Mutating a Nanobody Against Adenine Deaminase

The target is adenine deaminase from Gammaproteobacteria, and the sequence used may be just one domain of it. The site consists of strands bearing several isoleucines, along with neighboring loops. The binder is a 117-residue nanobody.

Target sequence: MNNSINHKFHHISRAEYQELLAVSRGDAVADYIIDNVSILDLINGGEISGPIVIKGRYIAGVGAEYADAPALQRIDARGATAVPGVY

Starting nanobody: QVQLAESGGGLVQPGGSLRLSCSASGGISEILLMGWYRQAPGKQRELVASIFEGVLIITNYADSVKGRFTISRDNVEKRVYLEMNNLKPEDTAVYYCNAKVRGRDYWGQGTQVTVSS

Predicted starting complex, target first:
């Protein structure tokens, strides 16, 4: 789970956090999983490769362990690099 | 329930440009994944471009349009755009706006783009 410092200005409710953890563990369905994508890691440098698991406004997980995870929608990003939403 | 309406199609000469617009309405405060598809006569509908805009911003393009087409989004006006440059006869098709919300696809009625001399 990557709850980076870049998300600190959006406070998560207890219910949202519990659902995010359930999705991260594979116990609940993600809203989106984005395949064939890399995230530029602005804090540590370099890139982190997907799949990227998204629930609501949050990233629930990143990595190959999510290749078979359930999601309402899977997206093939075809090798794109994702950039963080600033807002 | 999401309703989509396309505009901006028309007849243009090869090498020309068009800008397609799609407006979204109907309880749509959180549409994160929108895109453009096209269907030429006798062919299957194919993805042209998509944009995911939420915690991450990700754009995706069909190989045949990379470098010529640009997808963009105006979240204030709830619109998605397709800027089409250097148009070729093979780009002739009906272009459809798409939104994917909670696993469901929503489609506009389509707008015709014709590239011909």
């Amino acid at each position: 789970m990557n709850n980076s410092i870049n998300h600190k200005f959006h406070h998560i409710s207890r219910a949202e956090y519990q659902e995010l953890l359930a999705v991260s563990r594979g116990d609940a369905v993600a809203d989106y999983i984005i395949d064939n994508v890399s995230i530029l890691d602005l804090i540590n440098g370099g890139e982190i490769s997907g799949p990227i698991v998204i629930k609501g406004r949050y990233i629930a997980g990143v990595g190959a362990e999510y290749a078979d995870a359930p999601a309402l929608q899977r997206i093939d990003a075809r090798g794109a690099t994702a950039v963080p939403g600033v807002y | 329930q999401v309703q989509l309406a396309e505009s901006g199609g028309g007849l243009v000469q090869p090498g020309g440009s068009l800008r397609l617009s799609c407006s979204a309405s109907g309880g749509i405060s959180e549409i994160l994944l929108m895109g453009w598809y096209r269907q030429a006569p006798g062919k299957q509908r194919e993805l042209v471009a998509s944009i995911f805009e939420g915690v991450l911003i990700i754009t995706n393009y069909a190989d045949s349009v990379k470098g010529r087409f640009t997808i963009s989004r105006d979240n204030v006006e709830k619109r998605v755009y397709l800027e089409m440059n250097n148009l070729k006869p093979e780009d002739t098709a009906v272009y459809y706006c798409n939104a994917k919300v909670r696993g469901r696809d929503y489609w506009g009625q389509g707008t015709q783009v014709t590239v011909s001399s």

Residues are numbered sequentially along each chain, with no antibody numbering scheme. All structures and binding effects here are computed, and none is measured. Each round mutates the baseline, the best design so far, and is compared with it.

1. The first mutation is V55Y, in CDR2. Val55 lies against target Ile54, Arg57 and Ile59 and shares a backbone hydrogen bond with target Gly85. Predicted binding is about the same, and the baseline stands. Tyrosine keeps that bond and the Arg57 contact but trades the isoleucines for target Tyr58 and Tyr87, apparently an even exchange.

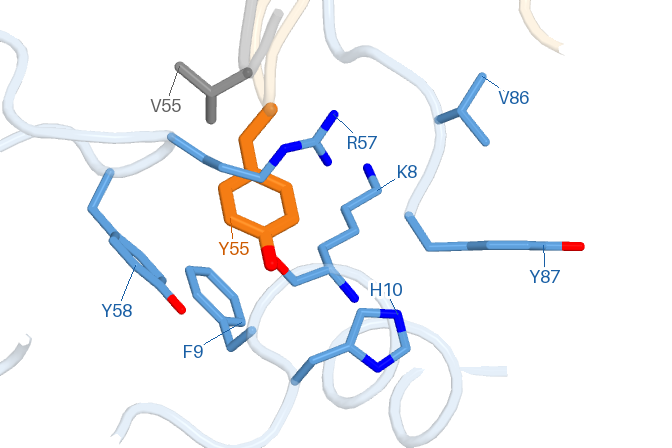
V55Y near target Arg57, Tyr58 and Tyr87, with the old side chain gray, the new one orange and target residues blue. In every panel, a dashed line is a polar contact in that particular model; the discussion ignores those that don't recur across predictions.

2. F52D replaces a CDR2 ring that rests on target Tyr32, Ile34, Ile54 and Ile75. Predicted affinity falls sharply, and the mutation is dropped. The variant cannot be placed reliably on the target. Aspartate probably covers too little of this hydrophobic patch and would be costly to bury there.

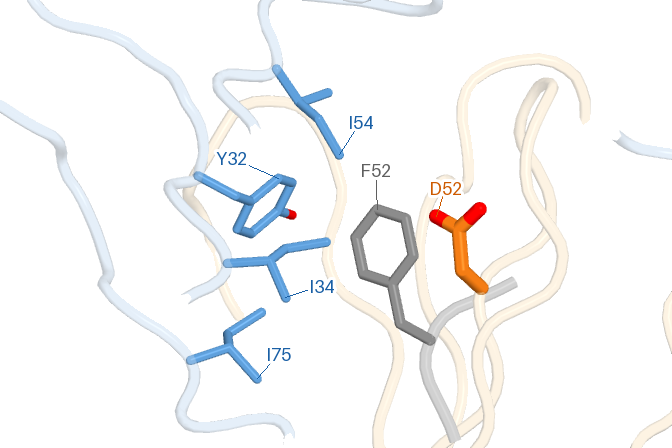
F52D with target Tyr32, Ile34, Ile54 and Ile75.

3. F52T puts a small, uncharged residue in place of the same ring. The predicted effect is strongly negative, so Phe52 stays. Again no dependable binding geometry emerges. Charge alone therefore seems unable to explain the previous round, and the loss of a broad nonpolar surface is a likely common cause.

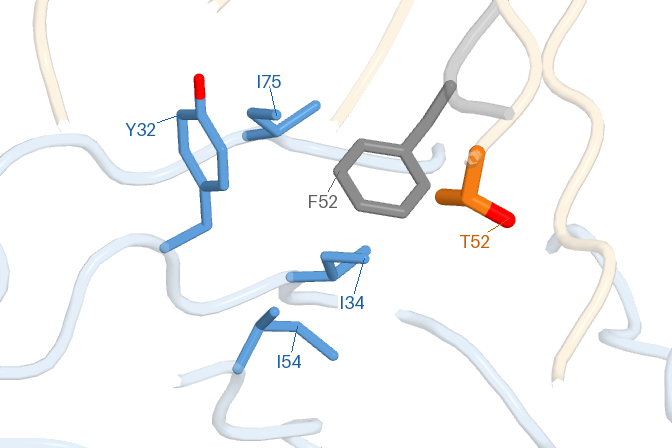
F52T with target Tyr32, Ile34, Ile54 and Ile75.

4. L33I alters a CDR1 leucine that touches target Tyr32 and Ile75. The mutation is predicted to be tolerated, without displacing the baseline. Isoleucine retains only the Tyr32 contact, while binder Leu56 and Ile58 pick up target Ile39 and Val37, respectively. These and other small gains and losses appear to cancel.

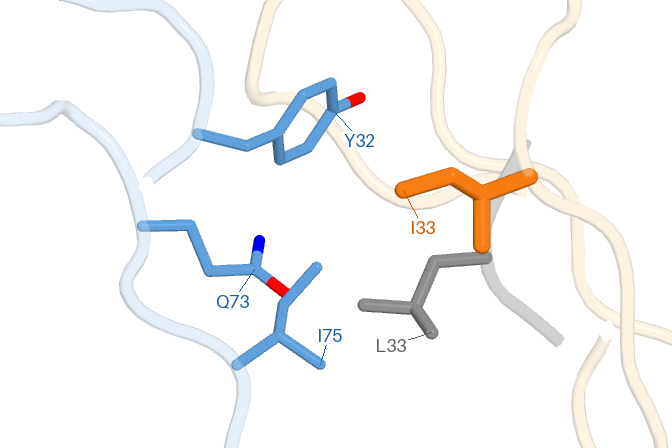
L33I beside target Tyr32, Gln73 and Ile75.

5. This round combines L32R in CDR1 with K100R in CDR3. Leu32 contacts target Tyr32, and Lys100 contacts target Gln73. The pair is level with the baseline by the score and is not kept. Binder Arg32 adds a hydrogen bond to target Tyr87, but binder Arg100 only grazes Gln73, and the salt bridge from binder Asp63 to target Arg78 disappears. The new bond may simply offset the losses.

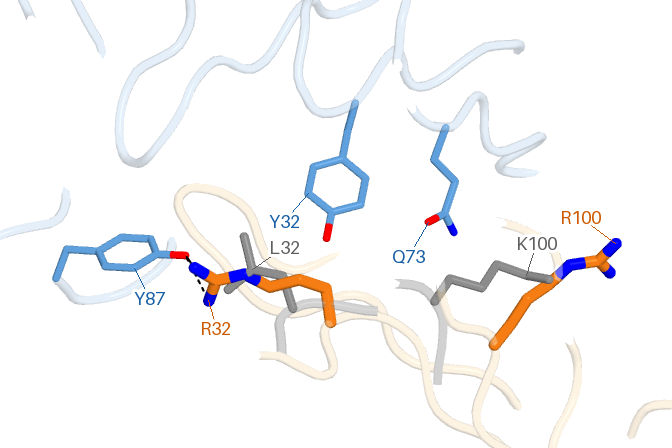
L32R and K100R with target Tyr32, Gln73 and Tyr87.

6. L56R and T59I change CDR2 together. Leu56 sits among target Ile52, Ile59 and Ala82, whereas Thr59 just brushes target Ala80. Predicted binding is weaker, and both mutations are discarded. The bound arrangement is uncertain. A charge among nonpolar residues is the more plausible cause, although this round cannot separate the two changes.

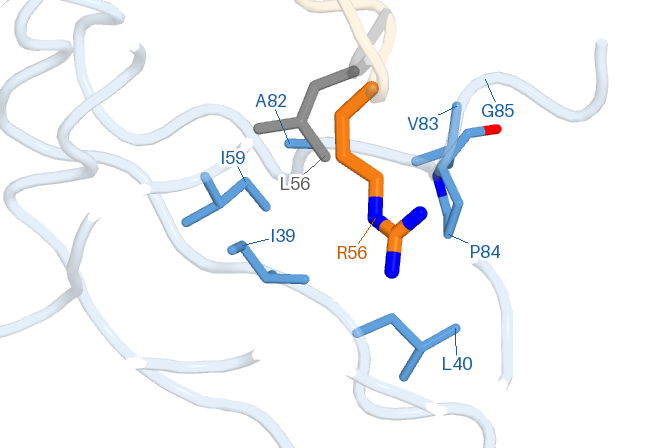
L56R overlaid on the baseline's pose, near target Ile39, Ile59 and Ala82.

7. E30D shortens an acidic CDR1 residue that has no persistent contact with the target. The predicted effect is neutral, leaving the baseline in place. Aspartate makes no lasting contact either, so the interface presumably has little to gain or lose.

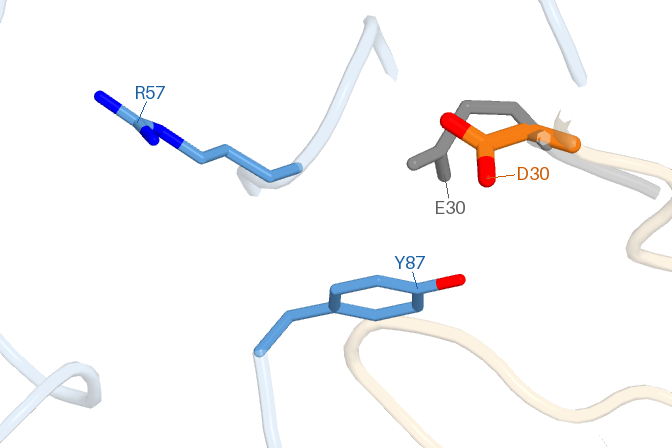
E30D with target Arg57 and Tyr87.

8. L33H returns to the leucine touching target Tyr32 and Ile75. Predicted affinity rises, and the variant becomes the baseline. Histidine keeps the Ile75 contact. Binder Ile58 gains target Val37, and binder Lys100 and Arg104 form backbone hydrogen bonds with target Tyr32 and Gln73, respectively, although the Asp63 salt bridge is lost. The flat, polar ring may let the neighboring loops settle better than leucine or isoleucine does, but its own contacts do not explain the gain.

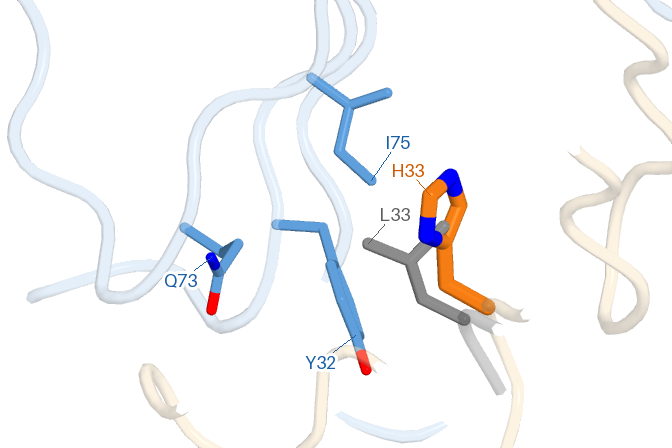
L33H beside target Tyr32, Gln73 and Ile75.

9. I58R replaces a CDR2 isoleucine that meets target Ile34, Val37 and Ala82. The mutation is predicted to be severely damaging and is set aside. No convincing complex is obtained. These nonpolar neighbors probably offer neither room for a long side chain nor a partner for its charge.

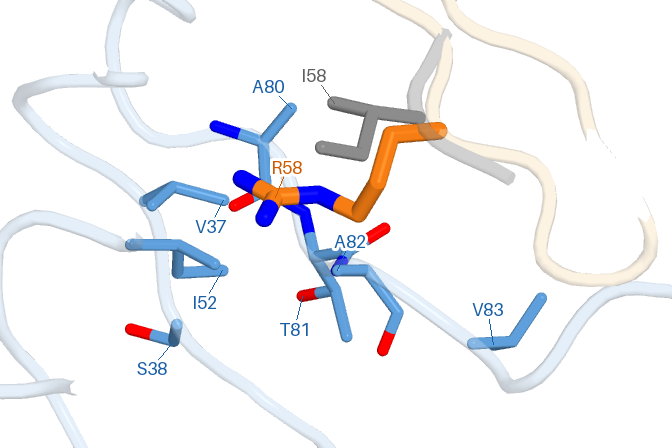
I58R overlaid on the baseline's pose, near target Val37, Ile52 and Ala82.

10. I58P changes the same isoleucine, while K100G removes a side chain touching target Gln73, at a residue with a backbone hydrogen bond to target Tyr32. The pair is far inferior by the score and is dropped. Its placement on the target is unresolved. Proline could distort CDR2 and sacrifice hydrophobic contact, and glycine could loosen CDR3, but their shares of the loss are unknown.

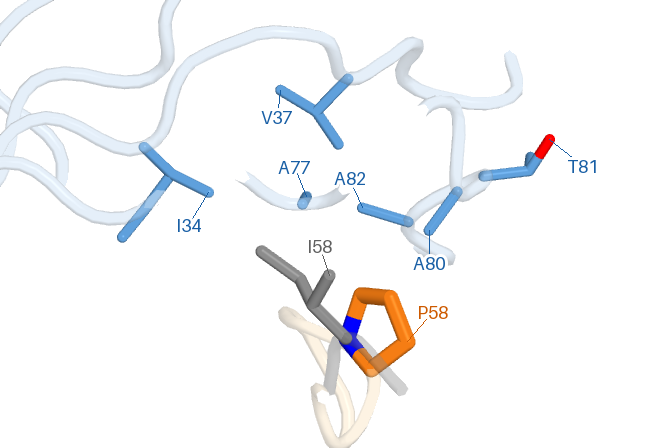
I58P with target Ile34, Val37 and Ala82.

11. V55S substitutes a valine that now contacts target Ile59 and retains its backbone bond to target Gly85. Predicted affinity holds steady, as does the baseline. Serine loses Ile59 but preserves the bond, and binder Glu30 gains a salt bridge with target Arg57. As with tyrosine, the backbone interaction seems indifferent to the side chain.

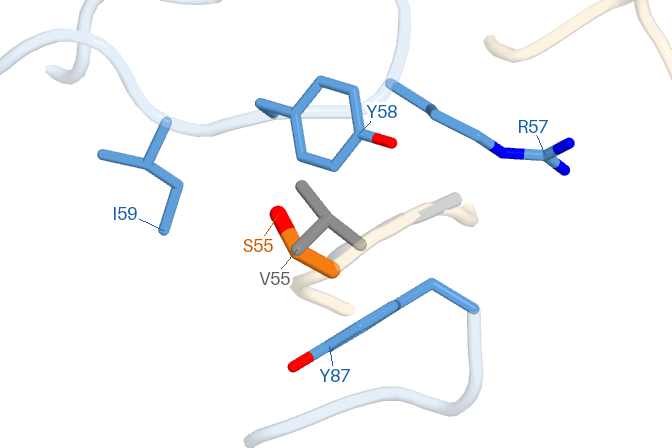
V55S near target Arg57, Tyr58, Ile59 and Tyr87.

12. T59I now appears alone, at the threonine that skims target Ala80. It is predicted to be tolerated but brings no advantage, and it is not adopted. Isoleucine makes the same marginal contact. Although the baseline has since changed, this points to L56R as the source of the loss in round 6.

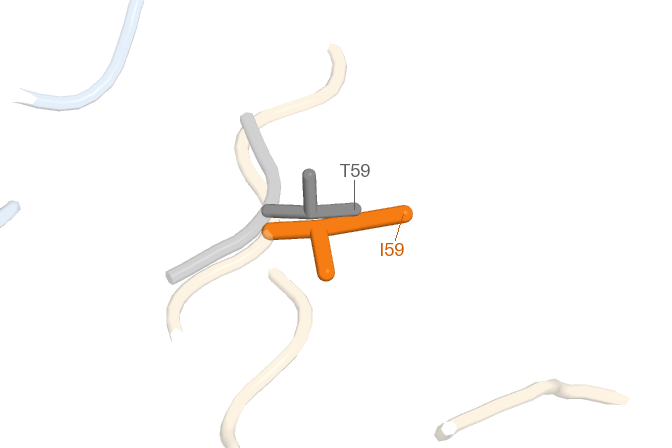
T59I, with no target residue close enough to be drawn.

13. V55Q offers a longer polar side chain in place of the valine next to target Ile59 and Gly85. The predicted effect is positive, and the mutation joins L33H in the baseline. Glutamine keeps both interactions, adds target Tyr58 and hydrogen bonds to the backbone of target Ile59. The Glu30 salt bridge also forms, but it did so with serine to no net benefit. The likelier explanation is that glutamine's amide reaches a backbone partner that valine, serine and tyrosine miss.

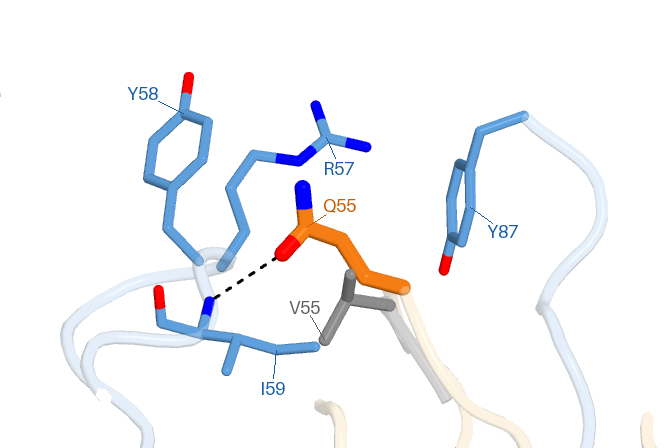
V55Q near target Arg57, Tyr58, Ile59 and Tyr87.

14. F52I is paired with R104L in CDR3. Phe52 currently covers target Tyr32, Ile34 and Ile54, and Arg104 has a backbone hydrogen bond with target Gln73. Predicted affinity falls, so neither mutation is retained. Binder Ile52 reaches only Ile34, and binder Leu104 has just a glancing contact with Gln73. Hydrophobicity without a ring may be insufficient at position 52, though either mutation could contribute.

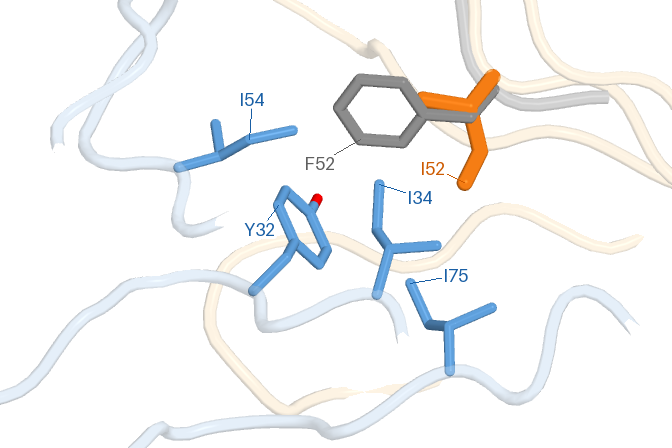
F52I with target Tyr32, Ile34, Ile54 and Ile75.

15. L32Y and F52Y introduce two tyrosines. Leu32 touches target Tyr32, and Phe52 covers target Tyr32, Ile34 and Ile54. Predicted binding is stronger, and both mutations enter the baseline. Binder Tyr32 lies against target Gly56 and Arg57. Binder Tyr52 gives up Ile34 but keeps its other partners and hydrogen bonds to the backbone of target Gly56 and Arg57. Engaging this loop while preserving the ring plausibly outweighs lost contacts with target Val37 and Gln73, but neither mutation can be credited alone.

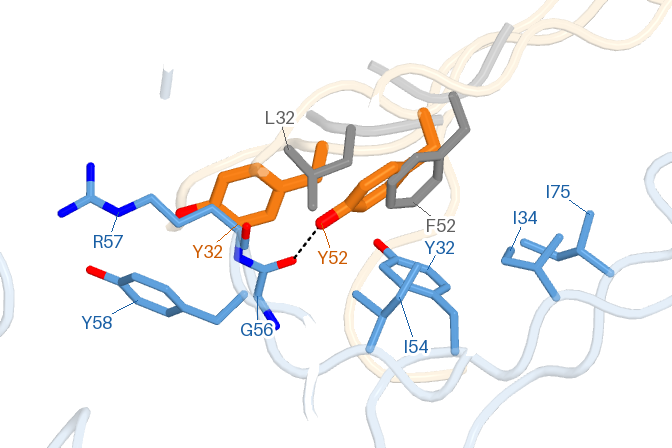
L32Y and F52Y with target Tyr32, Ile54, Gly56 and Arg57.

16. L56Y enlarges the leucine now surrounded by target Ile39, Ile52, Ile59 and Ala82. The variant is markedly inferior by the score, and Leu56 remains. Tyrosine loses target Ile52 while gaining target Val83 and Pro84. The ring may be too bulky to sit where leucine does, in which case the added contacts are a poor substitute for a close fit.

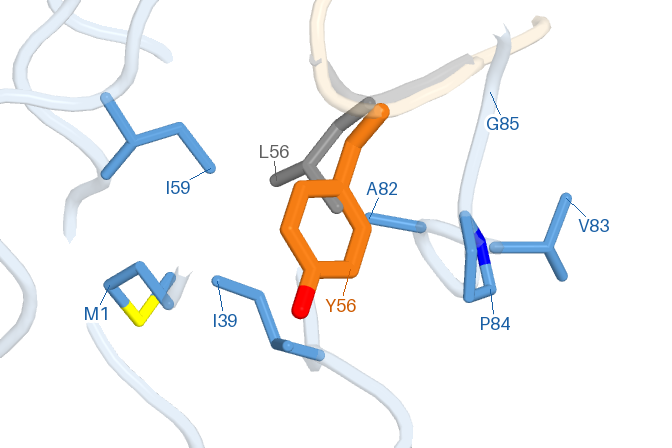
L56Y with target Ile39, Ile59, Ala82, Val83 and Pro84.

17. V101Q changes a CDR3 valine that is only marginally in contact with target Tyr32 and Gln73. Predicted binding is essentially unchanged, and the baseline is retained. Glutamine just grazes target Tyr32, whose backbone hydrogen bond with the binder passes from Lys100 to Gly103, while binder Lys100 gains a hydrogen bond to target Gln73. The loop seems to rearrange at little net cost.

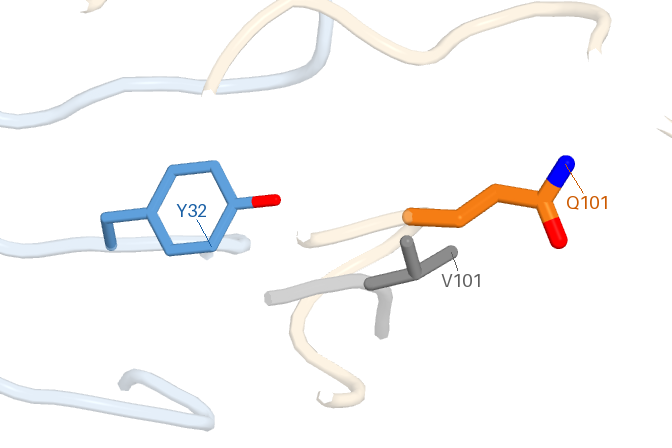
V101Q beside target Tyr32.

18. L56R is tested alone, replacing the leucine amid target Ile39, Ile52, Ile59 and Ala82. It is predicted to be highly damaging and is rejected. The variant finds no trustworthy position on the target. Together with the tyrosine result, this suggests a pocket that favors a compact aliphatic side chain over larger, more polar ones.

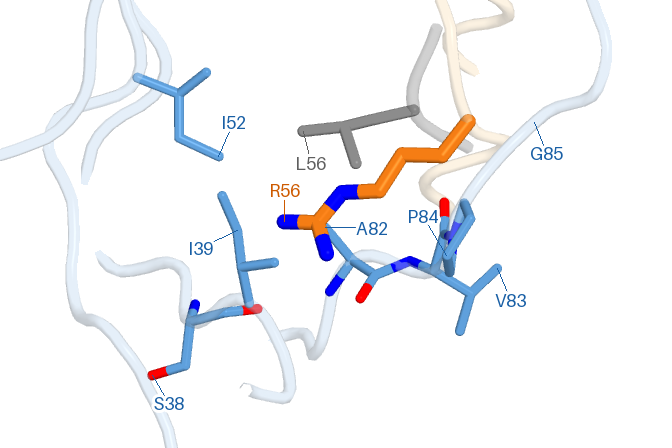
L56R overlaid on the baseline's pose, near target Ile39, Ile52 and Ala82.

The best design is the baseline from round 15, carrying L32Y, L33H, F52Y and V55Q. It is far superior to the starting nanobody by the score, although confidence in its predicted interface is only moderate.

Final nanobody: QVQLAESGGGLVQPGGSLRLSCSASGGISEIYHMGWYRQAPGKQRELVASIYEGQLIITNYADSVKGRFTISRDNVEKRVYLEMNNLKPEDTAVYYCNAKVRGRDYWGQGTQVTVSS

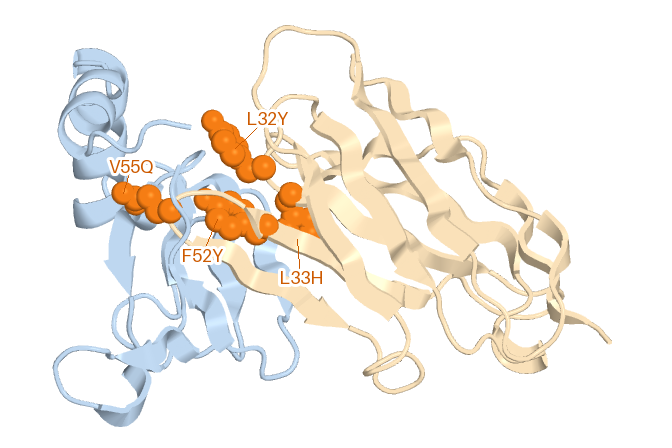
The final complex, with the target pale blue, the binder pale orange and side chains that differ from the start as orange spheres.

The predictions favor an interface carried by CDR2. Binder position 52 suits an aromatic ring over target Tyr32 and Ile54, with tyrosine also able to bond to the backbone of target Gly56 and Arg57. Leucine at 56 and isoleucine at 58 supply aliphatic contact with the surface formed by target Ile34, Ile39, Ile52, Ile59 and Ala82. Between them, binder Ile57 shares a backbone hydrogen bond with target Val83. Position 55 does likewise with target Gly85 and accepts varied side chains, of which glutamine fares best.

In CDR1, the predictions favor histidine at 33 and, at least alongside binder Tyr52, tyrosine at 32. The substitutions tried at binder positions 30, 59 and 101 make little difference. The changes to avoid are small polar residues at 52, arginine at 56 or 58, and tyrosine at 56. Isoleucine at 52 and proline at 58 are also suspect, although each appears only with a second mutation.